Antibody Fv variants against a bacterial DUF4160 domain-containing protein

The target is a DUF4160 domain-containing protein from bacteria, with the sequence: MPTVLRFRGYRFHFYSDEGTEPPHIHIRCAEGECKFWLDPIALANNRGIPPHQVRVIERLVFAHQDLLWEKFNEFRHD

The starting Fv, with its heavy chain (HC) and light chain (LC) each numbered sequentially, is: VH: QVQLQQSGPRLVRPSQTLSLTCAISGDSISSGATTWSWIRQSPSRGLEWLGRTYYFSSWLNDYAVSVKSRITVNPDTSRNQFTLQLNSVTPEDTALYYCARAKVDRGGKAFDYWGQGTLVTVSS VL: QSALTQPASVSGSPGQSITISCTGTSSDGGNLLYVTWYQQHPDKAPKVLLYYDNKRASGVSSRFSGSKSGNTASLTISGLQAEDQADYHCSSRASIRTVVFGGGTKLTVL

Predicted complex (target, then binder):
Amino acid sequence: MPTVLRFRGYRFHFYSDEGTEPPHIHIRCAEGECKFWLDPIALANNRGIPPHQVRVIERLVFAHQDLLWEKFNEFRHD
Amino acid sequence: QVQLQQSGPRLVRPSQTLSLTCAISGDSISSGATTWSWIRQSPSRGLEWLGRTYYFSSWLNDYAVSVKSRITVNPDTSRNQFTLQLNSVTPEDTALYYCARAKVDRGGKAFDYWGQGTLVTVSS
Amino acid sequence: QSALTQPASVSGSPGQSITISCTGTSSDGGNLLYVTWYQQHPDKAPKVLLYYDNKRASGVSSRFSGSKSGNTASLTISGLQAEDQADYHCSSRASIRTVVFGGGTKLTVL
């Protein structure tokens, strides 16, 4: 499960066996894990991350959207 | 059931602004994971995506490079609708105009609901 | 001028299989990402057939299938029927924020 980005205890990563889903990113931290769609950016699911941290993660996904999209497409190629 | 109902004038003079409205029923313009687009179709160019509006913390827009300098897509949350404004039109803007929805959290980024289409002629 | 190239027309007889291609144009024409295929009957809006290259939309017959190799995507219609006579459009994501379409293909069932 490749890590794309680490920032302030958040790990942005993919799962290697995700098939035909829309572009997305998983974020893991001490509190749990969530998933965001990349276009448009929207929370797909959340397990354990408090609402205020979800908003922080959401802004980070937006700030890095182009990188995350690029890496997702590169990852899917393999 | 989601429906997109278009309205607006069918004849616009060159150099003026083309304005169209798309009213949404069966869904909210503010729905998460959803974008609202304008697409046009002509015999010479086929289908052409023009731009979109969507809500993410604020209302955002993305526009096709070919029209970016002339286009505005505006949401109207109180009426649950969105509009197209295309400035400084020429006869090359004559086309059948559609509004369309794309929703990613339903397993698709395809345009799954379309308006009925509005044929706009740009002519003197 | 479309960013994606499709043949202008394709024809086949009932029961045959046909394939419609969609190829990125120019040296930096859109990489084919998230190819979507639409069917459009006369005087109707387009309808989704396939998305994410090869996934059928709800209610779409298994006669419609899609594939992608390199910079070319293909829509295959097997067991051709009279009602398949329509225009077919491909689209792709040239970037995260934009969508591009092919020029469209008119399918005639003879």

Nothing here is measured in a lab: every structure and every outcome is a computed prediction.

The first mutant carries HC T35F, which is predicted to be very harmful compared with the starting design, its parent. HC Thr35 sits in CDR-H1 and rests against Pro40, in a loop of the target. With phenylalanine there, the complex cannot be modelled reliably, so the new contacts are unknown. A plausible reading is that the space beside the proline fits a small side chain and cannot take an aromatic ring. The parent keeps its threonine.

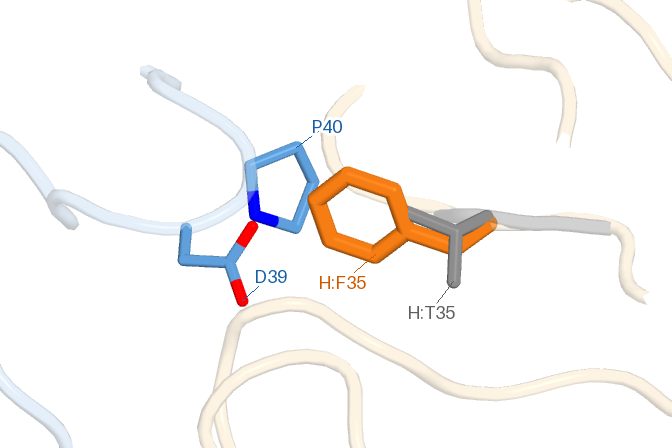
HC T35F laid onto the parent's pose near target Asp39 and Pro40, with the old side chain in gray, the new one in orange and target residues in blue. In every panel, a dashed line is a polar contact in that particular model; the description keeps to bonds found in a majority of the models.

HC G32R, also in CDR-H1, is predicted to be harmless, performing about as well as the parent. The glycine has no consistent contact with the target, and the arginine only grazes target Ala42, Leu43 and Glu58. There seems to be room for a long, charged side chain at this edge of the site, but it forms no salt bridge with the nearby glutamate. The parent is unchanged.

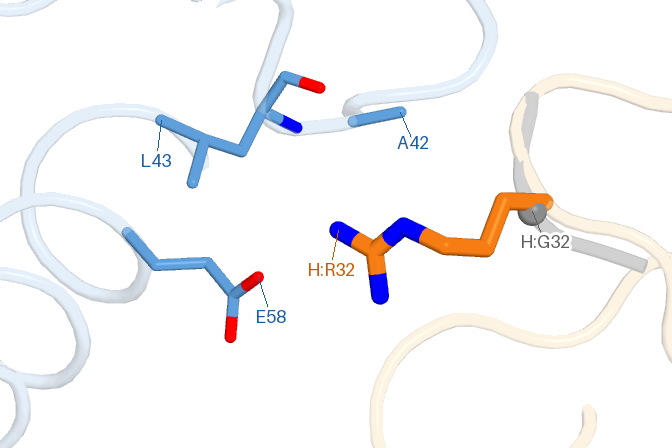
HC G32R with target Ala42, Leu43 and Glu58.

The next mutant combines HC T34S in CDR-H1 with HC D105E in CDR-H3, and the pair is predicted to be harmful. In the parent, HC Thr34 brushes target Pro40 and HC Asp105 brushes target Trp37. The mutant has no dependable pose to compare with these. Both edits are conservative, one removing a methyl group and the other lengthening an acid by one carbon, and such light contacts do not explain the loss. Neither edit can be blamed individually, and neither is kept.

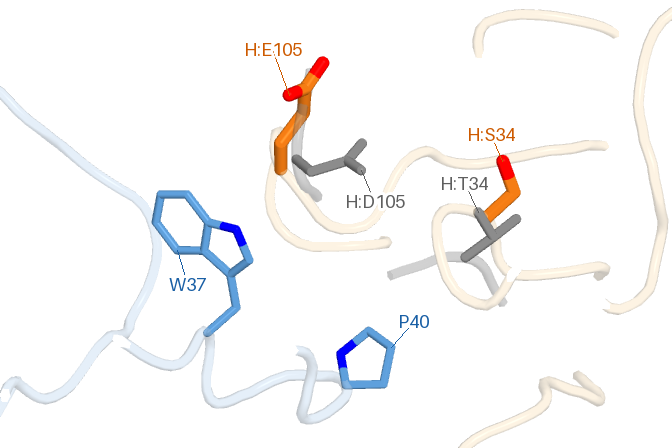
HC T34S and HC D105E with target Trp37 and Pro40.

For HC K109R in CDR-H3, the prediction is neutral. The lysine makes only glancing contact with target Asp39. Arginine does the same and also just reaches target Trp69. The swap preserves the positive charge near the aspartate, and the broader guanidinium group apparently finds nothing more to hold. Lysine stays.

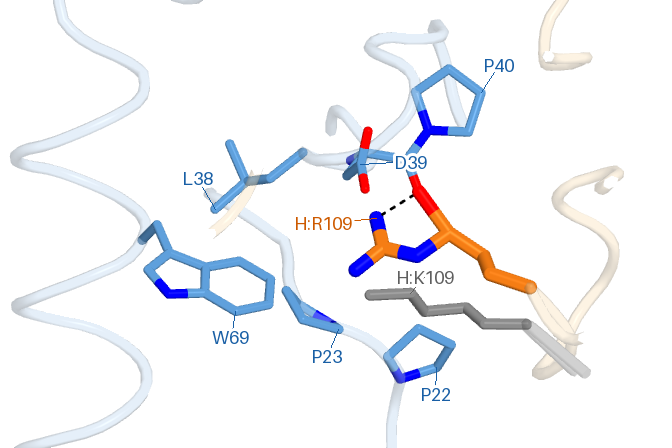
HC K109R with target Pro22, Pro23, Leu38, Asp39, Pro40 and Trp69.

In CDR-H2, HC L60W is predicted to be harmless, though it brings no gain. HC Leu60 lies against Phe62 on a target helix, and tryptophan lies against the same residue. The much larger ring system picks up no further partner, which suggests that leucine already supplies the hydrophobic contact available here. The edit is not carried forward.

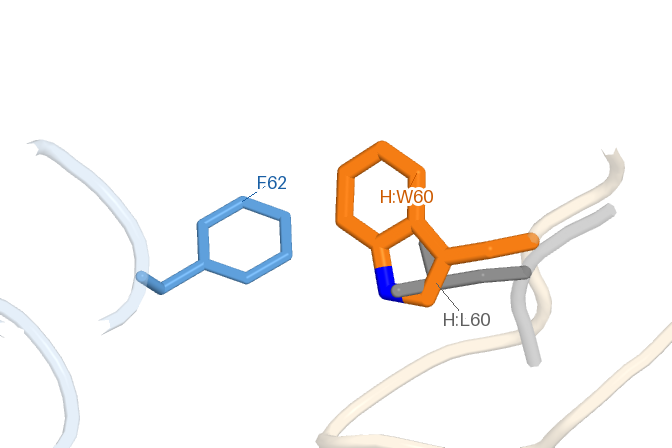
HC L60W with target Phe62.

The CDR-L3 edit LC R97T is predicted to make no real difference. LC Arg97 forms a hydrogen bond to target Gln65 and a salt bridge with target Asp66, whereas the short threonine has no lasting contact at all. Losing both interactions at no evident cost may mean that they are exposed to water, where polar pairs often gain little over being solvated separately. The parent retains the arginine.

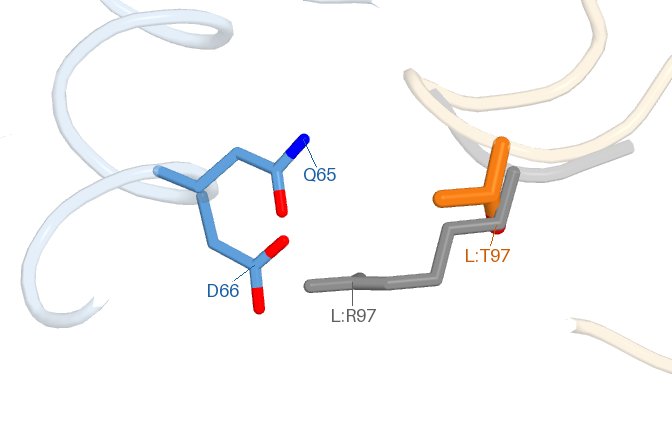
LC R97T with target Gln65 and Asp66.

LC L33T, in CDR-L1, is likewise predicted to be harmless. The leucine leans on target Asn73, while the threonine meets target Trp69 instead. Its neighbour LC Tyr34 also changes partners: it gives up a hydrogen bond to target Asn73, gains one to the backbone of target Glu21, and comes against target Pro22 and Phe72. The loop seems to trade one set of contacts for another of similar worth, and the parent remains as it is.

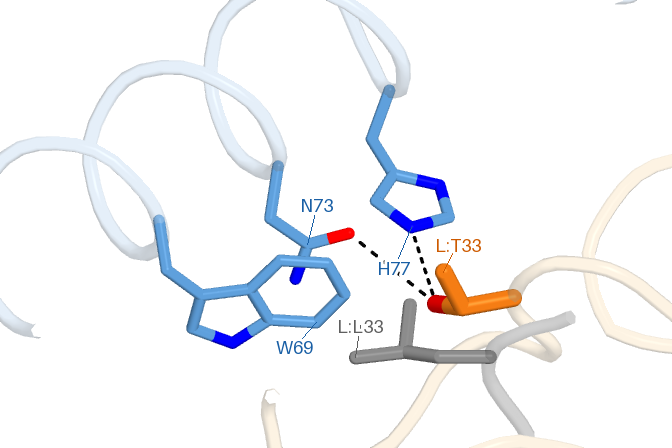
LC L33T with target Trp69, Asn73 and His77.

Back in CDR-H1, HC T34M is predicted to be harmful. HC Thr34 has only a marginal contact with target Pro40, and the methionine mutant cannot be placed on the target with confidence. Both serine, in the earlier pair, and methionine lack threonine's beta branch, so the threonine may help to shape the loop, although the contacts cannot establish that. The edit is dropped.

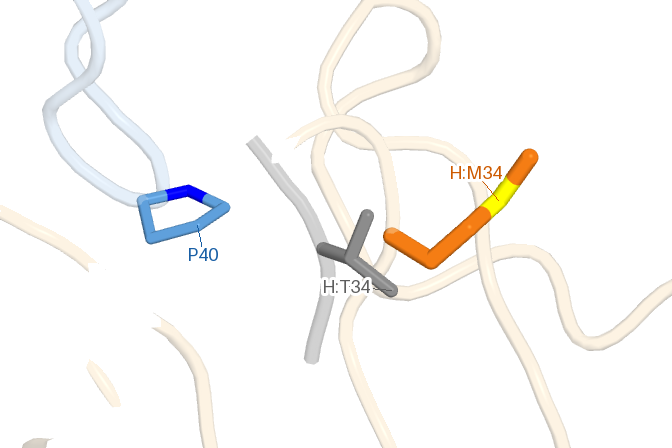
HC T34M with target Pro40.

HC F56L, in CDR-H2, is predicted to be helpful. The phenylalanine sits against target Ile41, Glu58 and Phe62, and leucine keeps all three partners. In addition, the adjacent HC Ser57 now makes a hydrogen bond to target Glu58. The smaller, more flexible leucine probably covers the same largely hydrophobic patch while letting the loop settle where the serine can reach the acid. This mutant becomes the parent.

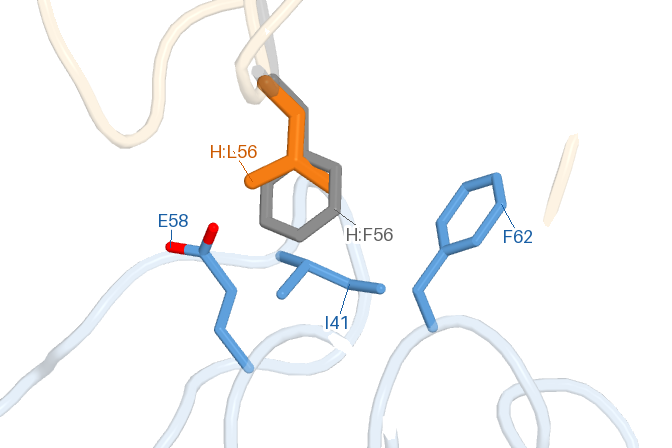
HC F56L with target Ile41, Glu58 and Phe62.

Together, HC G32R in CDR-H1 and LC D53E in CDR-L2 are predicted to be helpful. Neither original residue has a stable contact with the target. HC Arg32 now donates a hydrogen bond to the backbone of target Leu43, in a strand, and LC Glu53 forms a salt bridge with target Arg76, on a helix. Glutamate's extra carbon plausibly supplies reach that aspartate lacks. Around target Trp69, contact shifts away from LC Leu33 and toward LC Arg93.

HC G32R alone is neutral on the starting design, which makes it tempting to credit the salt bridge. However, the arginine makes a different contact in this background, and LC D53E is never tested alone, so the gain belongs to the pair. Both edits pass into the parent.

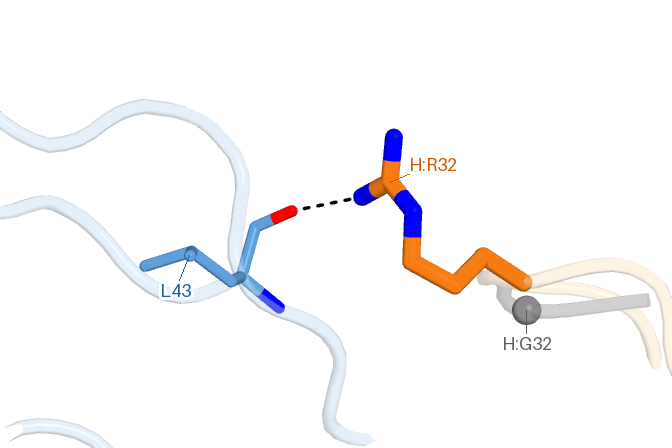
HC G32R with target Leu43.

The mutant with LC V99W in CDR-L3 is predicted to be helpful. The valine makes no regular contact with the target, and the tryptophan only skims target Asp39. Meanwhile HC Lys109, which in this parent lies against that aspartate and forms a salt bridge with it, loses both interactions. These contacts do not account for the improvement. The large ring might fill space between the two chains and steady the binding loops, but that is conjecture. The edit is carried forward.

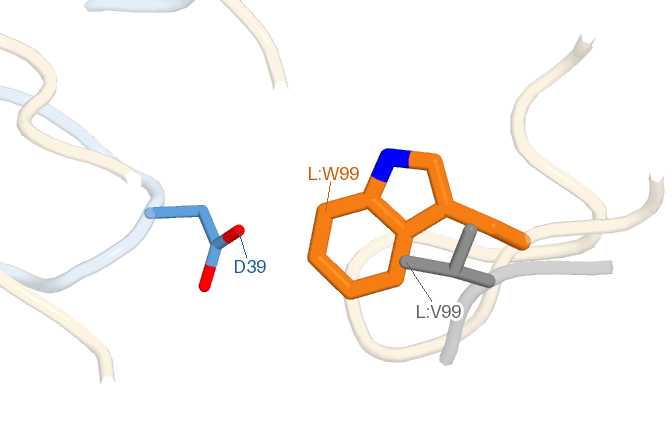
LC V99W with target Asp39.

Combining HC L56V in CDR-H2 with HC V104Y in CDR-H3 is predicted to be very harmful. At HC position 56, the shorter valine keeps target Ile41 and picks up Pro40, but no longer reaches Glu58 or Phe62 on the target helix. HC Val104 nestles among target Pro22, Trp37, Asp39 and Pro40, and tyrosine retains all of these except Trp37. Two hydrophobic patches are thus disturbed at once, and their shares of the loss cannot be separated. Both edits are discarded.

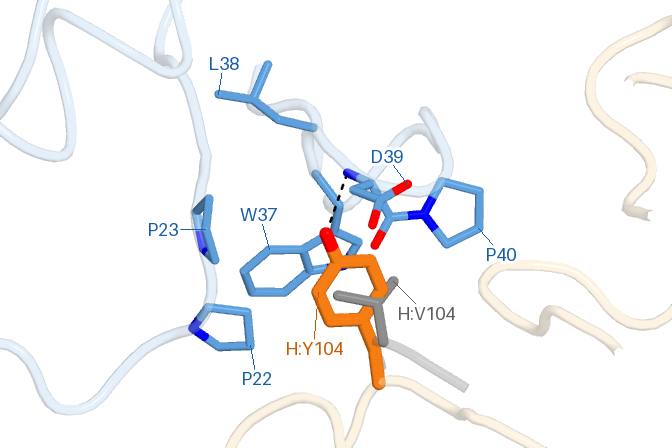
HC V104Y with target Pro22, Pro23, Trp37, Leu38, Asp39 and Pro40.

As a single edit, HC V104M is predicted to do great harm. Methionine still meets target Pro22, Trp37 and Asp39, but loses the contact that valine has with target Pro40. Since both side chains are hydrophobic, shape is the likely issue. Compact, branched valine can touch the tryptophan and both prolines at once, which the long, flexible chain apparently cannot. The parent keeps HC Val104.

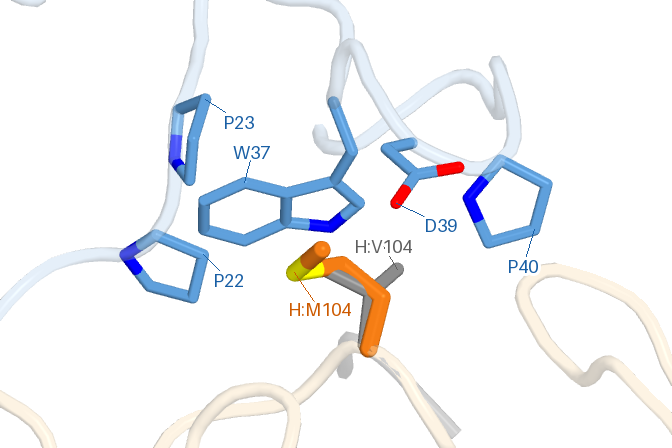
HC V104M with target Pro22, Pro23, Trp37, Asp39 and Pro40.

A mutant pairing HC A33E in CDR-H1 with LC Y52I in CDR-L2 is predicted to be harmful. HC Ala33 lightly touches target Pro40 and Ala42, while the glutamate lies along target Trp37 and hydrogen bonds to it. LC Tyr52 covers Thr20 and Pro22 in a target loop, and isoleucine loses hold of both. LC Ile96 also parts from target Leu38. The lost packing may outweigh the new hydrogen bond, or a charge may be costly beside this nonpolar surface; the pair does not distinguish these explanations. Neither edit is retained.

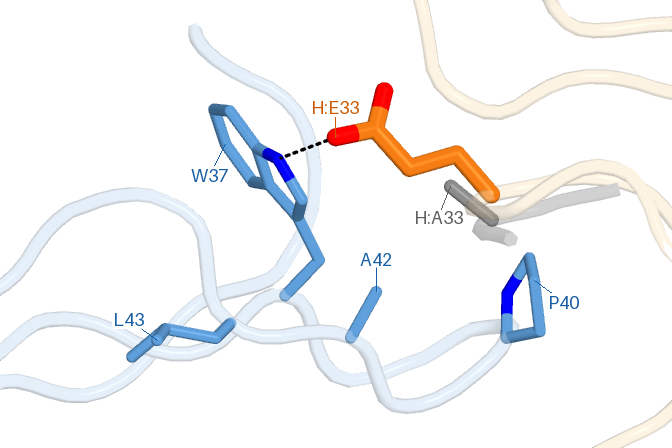
HC A33E with target Trp37, Pro40, Ala42 and Leu43.

With HC V104P, the predicted effect is severely harmful. Of valine's four target partners, Pro22, Trp37, Asp39 and Pro40, the proline keeps only Pro40. It is close to valine in size, but its ring restricts the backbone and may bend CDR-H3 out of position. Tyrosine, methionine and proline each give up part of this cluster, which points to a site closely matched to valine's shape. The parent is unchanged.

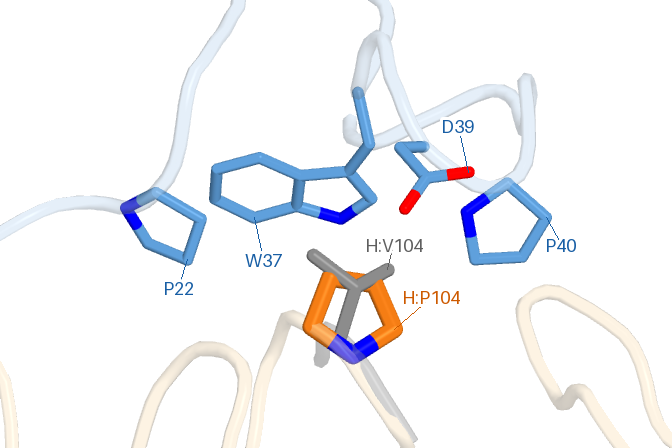
HC V104P with target Pro22, Trp37, Asp39 and Pro40.

In CDR-L3, LC I96Y is predicted to be very harmful. The isoleucine spans two parts of the target, touching Leu38 and Asp39 in the loop and Gln65 and Trp69 on the helix. Tyrosine hydrogen bonds to target Gln65 and rests on Gln65, Asp66 and Trp69, so all of its contacts are with the helix. The ring is probably too long for the space between loop and helix, and the added hydrogen bond does not make up for leaving it. Isoleucine stays.

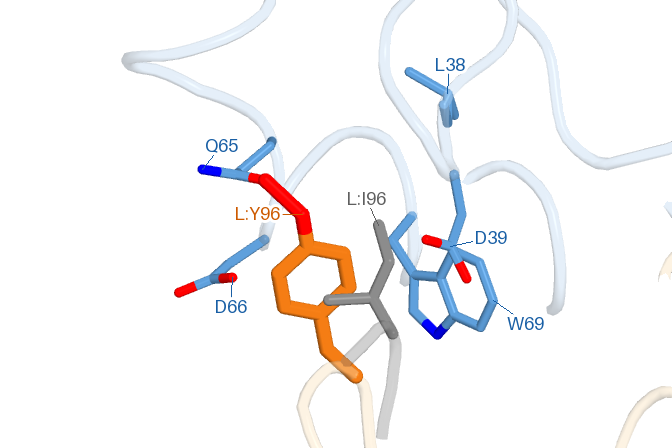
LC I96Y with target Leu38, Asp39, Gln65, Asp66 and Trp69.

The CDR-H2 edit HC L60F is predicted to be harmful. Phenylalanine contacts target Phe62 just as leucine does, but the hydrogen bond between HC Ser57 and target Glu58 disappears. Size alone is a poor explanation, because the larger tryptophan is harmless here in the starting design. That design has no such hydrogen bond to lose, however, so a ring at this position may matter only when it disturbs the loop arrangement that accompanies HC Leu56. The edit is not kept.

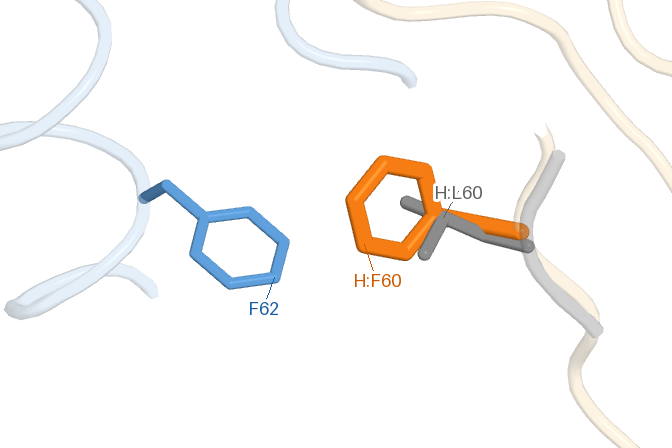
HC L60F with target Phe62.

The best design overall carries HC G32R, HC F56L, LC D53E and LC V99W. It is predicted to be far better than the starting design, and its interface is modelled with moderate confidence. Its sequence is: VH: QVQLQQSGPRLVRPSQTLSLTCAISGDSISSRATTWSWIRQSPSRGLEWLGRTYYLSSWLNDYAVSVKSRITVNPDTSRNQFTLQLNSVTPEDTALYYCARAKVDRGGKAFDYWGQGTLVTVSS VL: QSALTQPASVSGSPGQSITISCTGTSSDGGNLLYVTWYQQHPDKAPKVLLYYENKRASGVSSRFSGSKSGNTASLTISGLQAEDQADYHCSSRASIRTWVFGGGTKLTVL

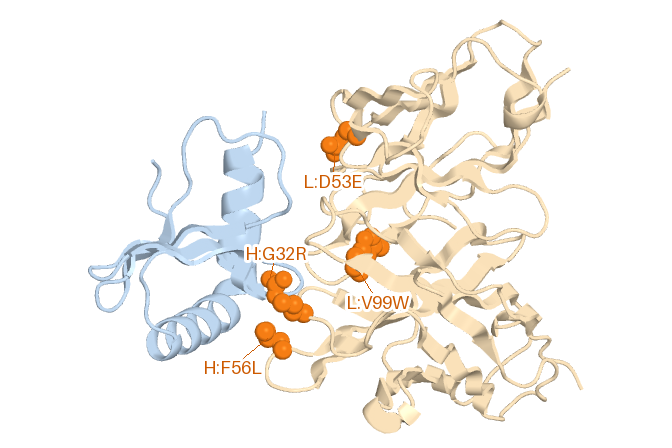
The whole final complex, with the target in pale blue, the Fv in pale orange and the side chains that differ from the starting design as orange spheres.

Against this target, the predictions favor compact side chains fitted closely around the stretch from Trp37 to Ile41. They call for valine at HC 104, against the target's Trp37, Pro22 and Pro40, for isoleucine at LC 96, between loop and helix, and for a small residue such as threonine at HC 35. Threonine is also preferred at HC 34. In CDR-H2, leucines at HC 56 and HC 60 cover target Phe62 while leaving HC Ser57 able to bond with target Glu58. HC Arg52 and LC Arg93 pair with target Asp39, and HC Tyr54 and LC Tyr34 provide aromatic packing, though none of these four is tested by an edit.

At the edges, the predictions favor HC Arg32 and LC Glu53 together, reaching the backbone of target Leu43 and the charge of target Arg76. They also favor tryptophan at LC 99, for reasons the contacts leave open. LC 33, LC 97 and HC 109 tolerate the substitutions tried. The things to avoid are aromatic rings at HC 35 and LC 96, longer or backbone-constrained replacements for HC Val104, phenylalanine at HC 60 alongside HC Leu56, and glutamate at HC 33 combined with the loss of LC Tyr52. Where a mutant gains a hydrogen bond but gives up close packing on the target's loops, the predictions favor keeping the packing.